Scientist: The target is the archaeal large ribosomal subunit protein eL18.

Target sequence: MGVNEKDKREKLALEMKKAAVENDSRFWGDIAKRIRKSKDNLAEVNIGKISRFAATDDTVVVPGVVLGSGRIEEPVKVAALYFSKSARSKIEEAGGKAMTLEELMKENSKGTKVKIIG

Starting minibinder: SLDDMFLDWVLDIDNDRLREYFKEFKEENPGEEFEDKDDRFARFLEWLKPKYFARIAGGGGEEDEEEEEENN

This is the structural model for those sequences.
């Protein structure tokens, strides 16, 4: 566990705090707190759980890691800190999109209509 | 380090309270034009940092100076 990984999460959390005050986004402020947790306490969410909670064309944030166990057959946009290779493949095969939290924040600075899983 | 202490505090502070500080910052800097939101946030942090350290450095004598009174 490199110090660089903790620094990267802290820098990302600060960008989210910026969005929280500049764009009046409680959502990104909440995500900032969640990703600051220690690595052992970050969310770990399998695609099967995402499939159960999300509907077609939903946008979902996981404040942590997305893993590949289970099935997902509907297109869902998923943003997370990290995706396993299997998770990314299955999301994309279903017609969805696996993206970074940074990418989603640029597209949706207020976080409207985004579900949090994790 | 002192910068690390400040940044940890900024990351840990309640988001609504951070918004209150940002509102105060904007009220104290009403004549400034901000062409870039990234620059404005950097200036906000520069404005906030000395307030944070002044509070923790001066805490021995004045206990209730911040939460109940807004002198500005």

Colleague: All structures and outcomes here are computer predictions of binding, not measurements.

Scientist: What does Asn15Thr do, in the binder's second helix?

Colleague: It comes out ahead in the prediction and enters the parent sequence. Asn15 hydrogen-bonds to the target's Lys17 and the backbone of Gly29. Threonine gives up those bonds here but still rests against Gly29. A compact side chain may suit that spot, though the contacts don't explain the gain.

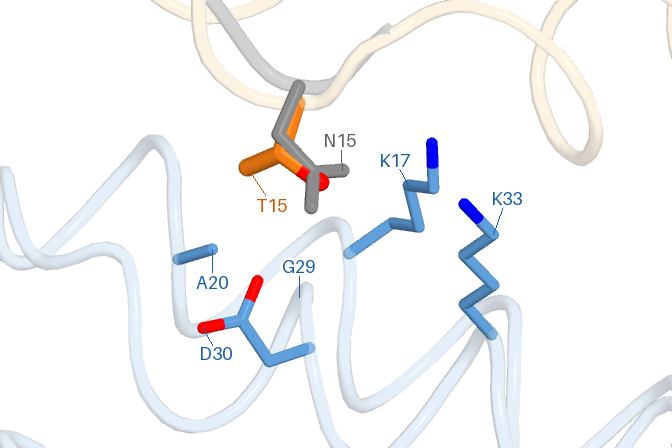
Asn15Thr near target Lys17 and Gly29, with the old side chain gray, the new one orange and target residues blue. In every panel, a dashed line is a polar contact in that particular model; a bond that most other predictions lack is treated as absent in the text.

Scientist: And Phe41Glu, in the third helix?

Colleague: Predicted binding is much weaker. Phe41 covers the target's Leu14, Lys18 and Val21. Glutamate forms a salt bridge with Lys18, but leaves Leu14 and Val21 and sits near the target's acidic Glu15 and Glu22. The binder's Asp38 also loses its bridge to Lys18. This patch seems to need hydrophobic cover.

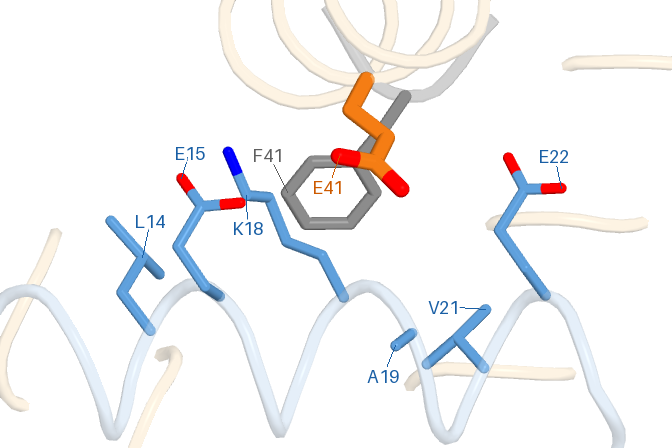
Phe41Glu with target Leu14, Glu15, Lys18, Val21 and Glu22.

Scientist: What about Phe41Met?

Colleague: It is predicted to be harmless, with no gain, so Phe41 stays. Methionine lies against the target's Lys18, Val21 and Glu22, while the binder's Leu7 picks up target Leu14. Although Asp38 again loses its bridge, the patch stays covered, which suggests hydrophobicity matters more than the ring.

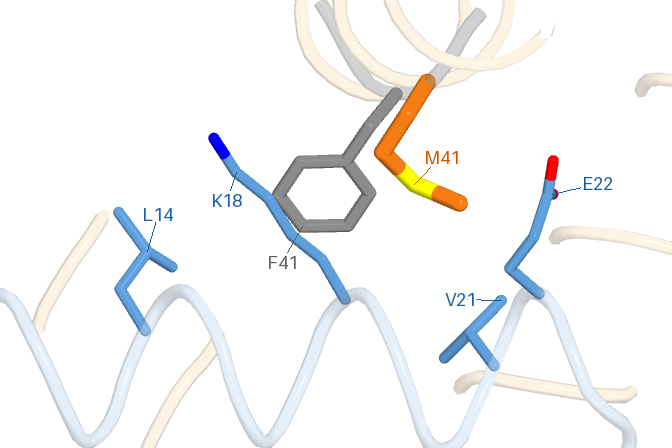
Phe41Met with target Leu14, Lys18, Val21 and Glu22.

Scientist: Suppose Asp38Glu and Phe41Glu come together?

Colleague: The pair is disfavored by the calculation. Glu38 has no lasting contact, whereas aspartate pairs with target Lys18. Glu41 bridges to that lysine but again abandons Leu14 and Val21. The setback is smaller than with Phe41Glu alone, for no evident reason.

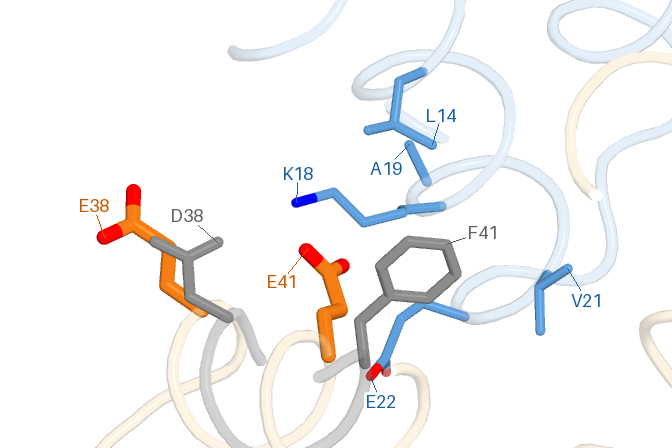
Asp38Glu and Phe41Glu with target Leu14, Lys18, Val21 and Glu22.

Scientist: How does Val10Asp fare, in the first helix?

Colleague: The modelled interface deteriorates sharply. Valine only grazes the target's Leu14 and Lys17. Aspartate meets Leu14 and forms salt bridges with Lys17 and Arg36, but the binder's neighboring Leu11 slips off target Ala13 and Leu14. The new charge pairs probably cost more in hydrophobic packing than they return.

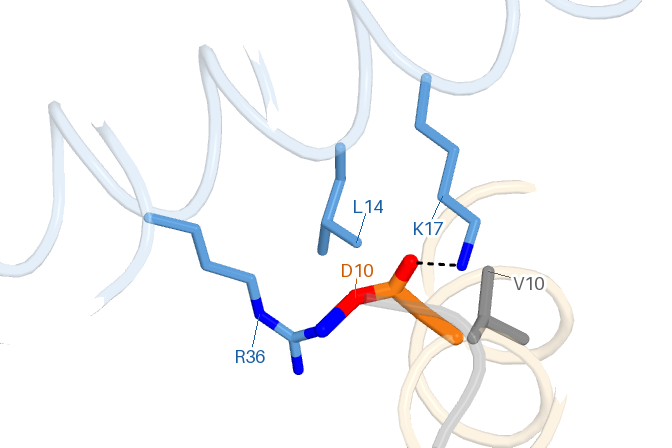
Val10Asp with target Leu14, Lys17 and Arg36.

Scientist: And Asp12Glu with Arg40Leu?

Colleague: The prediction is essentially unchanged, and neither is kept. Glu12, in the first helix, preserves aspartate's salt bridge to target Arg36. Leu40, in the third, gives up arginine's bridge to target Glu22 and finds no stable partner. That bridge looks dispensable, at least in this combination.

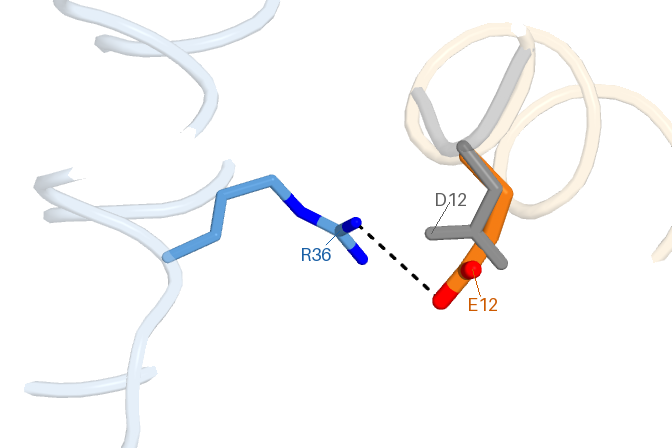
Asp12Glu, from the paired substitution, with target Arg36.

Scientist: What happens with Asp8Asn and Lys37Ala?

Colleague: The modelled interface improves, and both join the parent sequence. Asn8 removes a negative charge near the target's Glu10, and just brushes Glu10 and Arg36. Lys37 touches target Glu22 and hydrogen-bonds to Asn23, while alanine only skims Lys18 and Glu22. Relief of repulsion is plausible, but neither substitution can be credited alone.

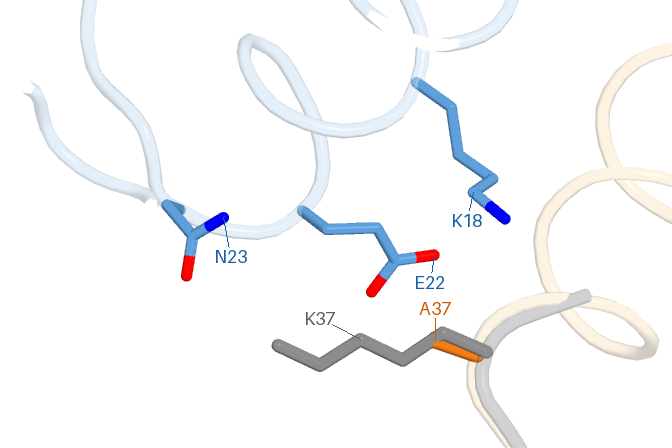
Lys37Ala, from the paired substitution, with target Lys18, Glu22 and Asn23.

Scientist: What does Asp38Ser do in the next round?

Colleague: It comes out behind in the prediction. Serine trades the salt bridge to target Lys18 for a hydrogen bond. It also removes a like charge near target Glu15, but that apparently doesn't make up for the lost bridge.

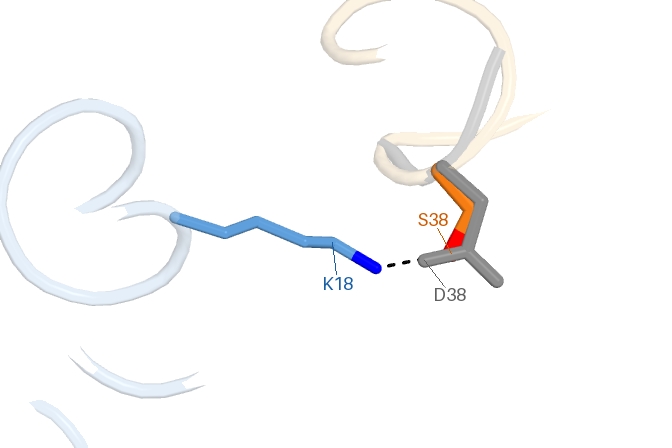
Asp38Ser with target Lys18.

Scientist: And Leu11Val, back in the first helix?

Colleague: Predicted binding is weaker. Like leucine, valine touches the target's Ala13, Leu14 and Arg36 and keeps a backbone hydrogen bond with Lys17. With the same partners, the shorter side chain may simply fill the space less well.

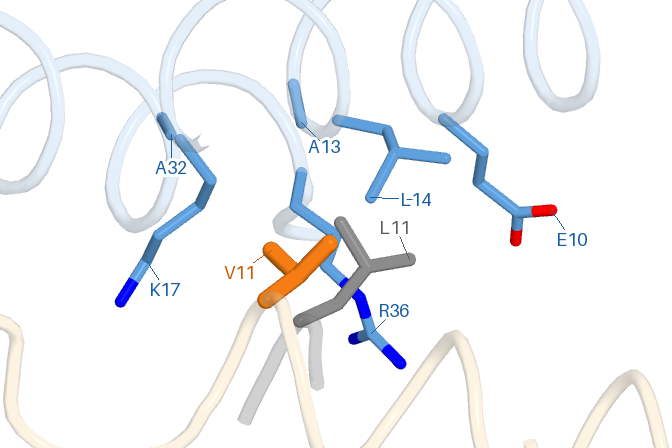
Leu11Val with target Ala13, Leu14, Lys17 and Arg36.

Scientist: What about Leu11Ala?

Colleague: That is predicted to be very harmful. Alanine retains the target's Lys17 and Arg36 but no longer reaches Ala13 or Leu14. Together with valine, it suggests that the penalty grows as hydrophobic bulk is removed.

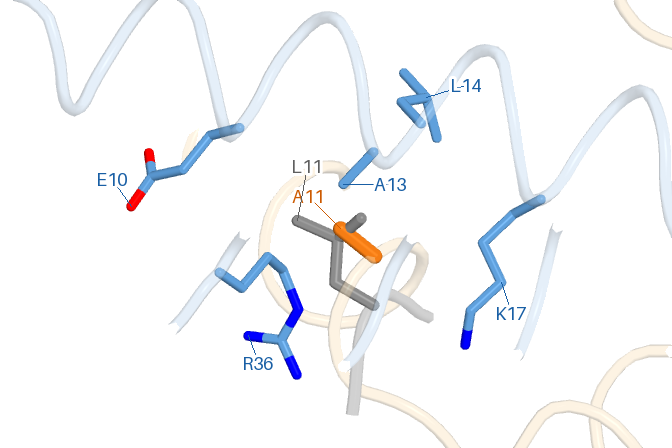
Leu11Ala with target Ala13, Leu14, Lys17 and Arg36.

Scientist: How does Thr15Glu turn out?

Colleague: It is strongly disfavored by the calculation. Threonine sits against target Gly29, while glutamate makes only glancing contact from Ala20 to Asp30. Nearby, the binder's Asp16 loses its packing against target Arg26, and Arg19 loses Val21 and a hydrogen bond to the Asp24 backbone. A long, charged side chain probably crowds this close approach.

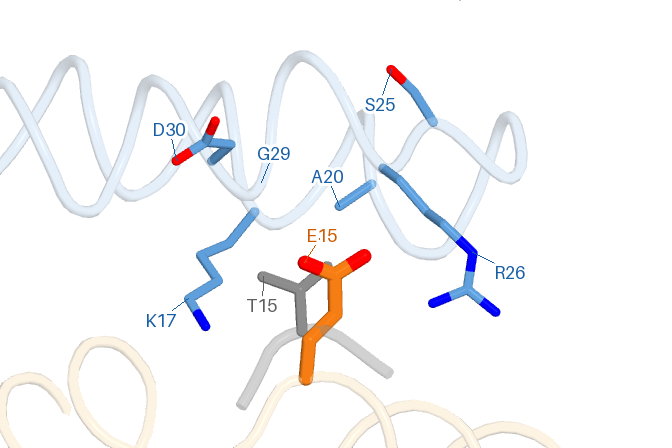
Thr15Glu with target Ala20, Ser25, Arg26, Gly29 and Asp30.

Scientist: And Leu11His?

Colleague: It comes out far behind in the prediction. Histidine keeps leucine's partners, including target Ala13 and Leu14, although the binder's Asp16 and Arg19 lose some contact with Arg26 and Asp24 respectively. A flat, polar ring presumably suits this hydrophobic spot poorly, so bulk alone seems insufficient.

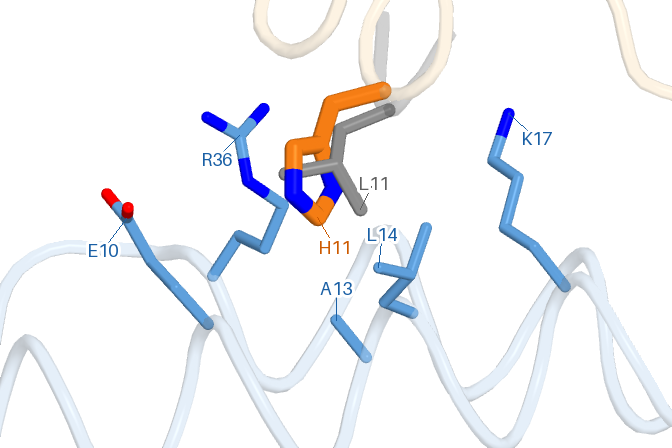
Leu11His with target Ala13, Leu14, Lys17 and Arg36.

Scientist: What if Ile13Val accompanies Asp38Ser?

Colleague: The modelled interface deteriorates. In the binder's loop, Val13 keeps isoleucine's backbone hydrogen bond to target Lys17. Ser38 again replaces the salt bridge to Lys18 with a hydrogen bond. The result resembles Asp38Ser alone, so valine probably changes little.

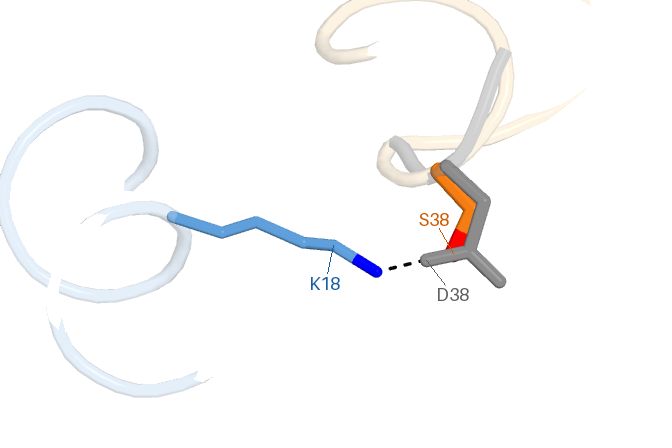
Asp38Ser, from the paired substitution, with target Lys18.

Scientist: What does Arg19Phe do, in the second helix?

Colleague: It is predicted to be harmful. Arginine lies along the target's Val21, Asp24 and Ser25, with a salt bridge and a backbone hydrogen bond to Asp24, but is near the like-charged Arg26. Phenylalanine loses those bonds and touches Ala20, Val21, Asp24 and Arg26. The binder's Asp16 and Phe22 lose packing against Arg26 and Glu22 respectively, so the ring may unsettle its neighbors.

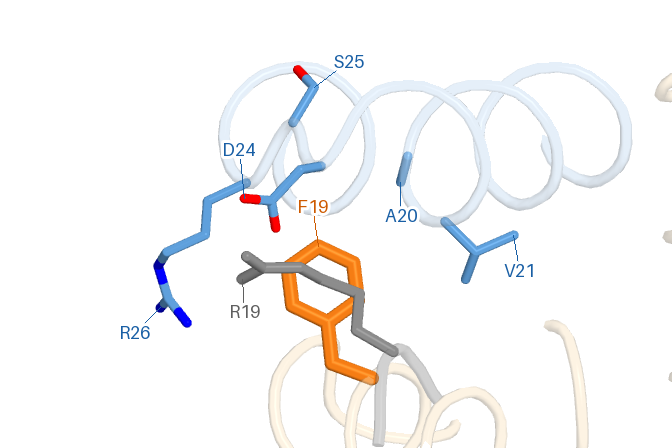
Arg19Phe with target Ala20, Val21, Asp24, Ser25 and Arg26.

Scientist: And Arg19Ile?

Colleague: Predicted binding is stronger, and isoleucine enters the parent sequence. It also forfeits arginine's bonds to target Asp24, but keeps Val21, Asp24 and Ser25 as neighbors and adds Ala20. Target Arg26 gains a salt bridge from the binder's Asp14 and contact with Thr15. Since phenylalanine also removes the positive charge, isoleucine's compact shape is the likelier advantage.

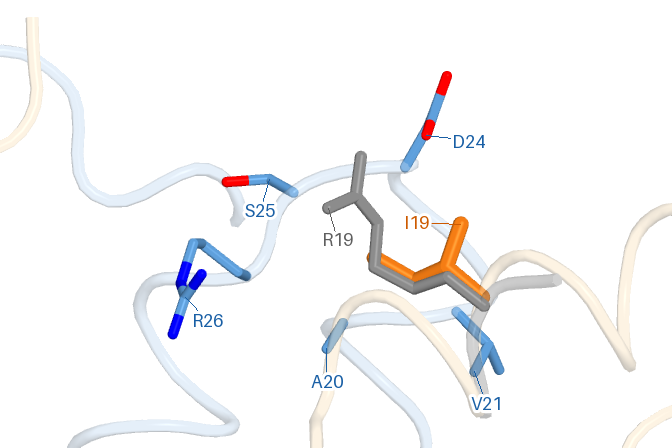
Arg19Ile with target Ala20, Val21, Asp24, Ser25 and Arg26.

Scientist: What about Asp3Glu with Asp16Ser?

Colleague: The calculation is indifferent, so the parent sequence stands. Neither acid at binder position 3 holds on to the target. Ser16 replaces aspartate's packing and salt bridge with a hydrogen bond to target Arg26, which seems sufficient here.

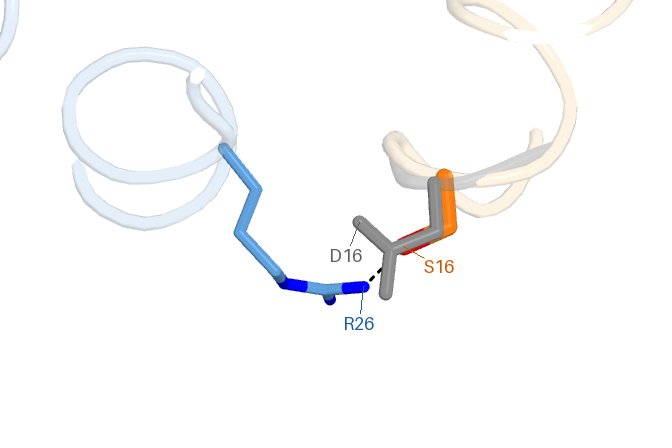
Asp16Ser, from the paired substitution, with target Arg26.

Scientist: Which design is best overall?

Colleague: The one carrying Asp8Asn, Asn15Thr, Arg19Ile and Lys37Ala. It comes out far ahead of the start in the prediction, with a confidently modelled interface.

Final sequence: SLDDMFLNWVLDIDTDRLIEYFKEFKEENPGEEFEDADDRFARFLEWLKPKYFARIAGGGGEEDEEEEEENN

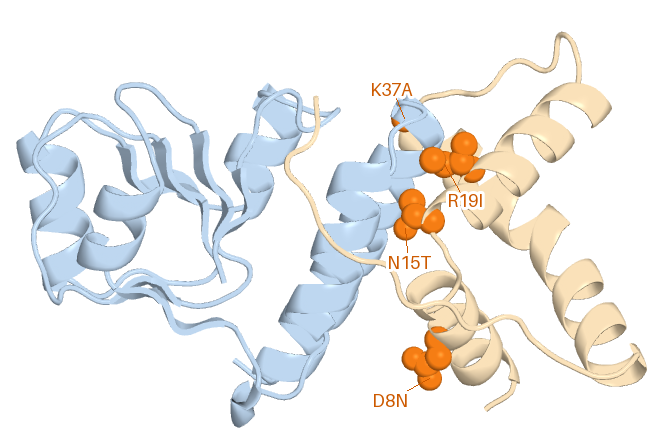
The final complex, with the target pale blue, the binder pale orange and side chains that differ from the start as orange spheres.

Scientist: So what does this target want from a binder?

Colleague: The predictions favor well-fitted hydrophobic side chains on the target's helical face. That means leucine at binder position 11 against Ala13 and Leu14, phenylalanine or methionine at 41 over Lys18 and Val21, and isoleucine at 19 beside Ala20 and Val21. They also favor compact threonine at 15 against Gly29, aspartate at 38 for Lys18, and Asn8 with Ala37 as a pair.

Around that core, the binder's backbone at 10 and 13 hydrogen-bonds to target Lys17, and its acids meet Arg26 and Arg36. The predictions disfavor acids at binder positions 10, 15 and 41, a smaller or polar residue at 11, and phenylalanine at 19. Above all, they argue against gaining a salt bridge at the expense of hydrophobic packing.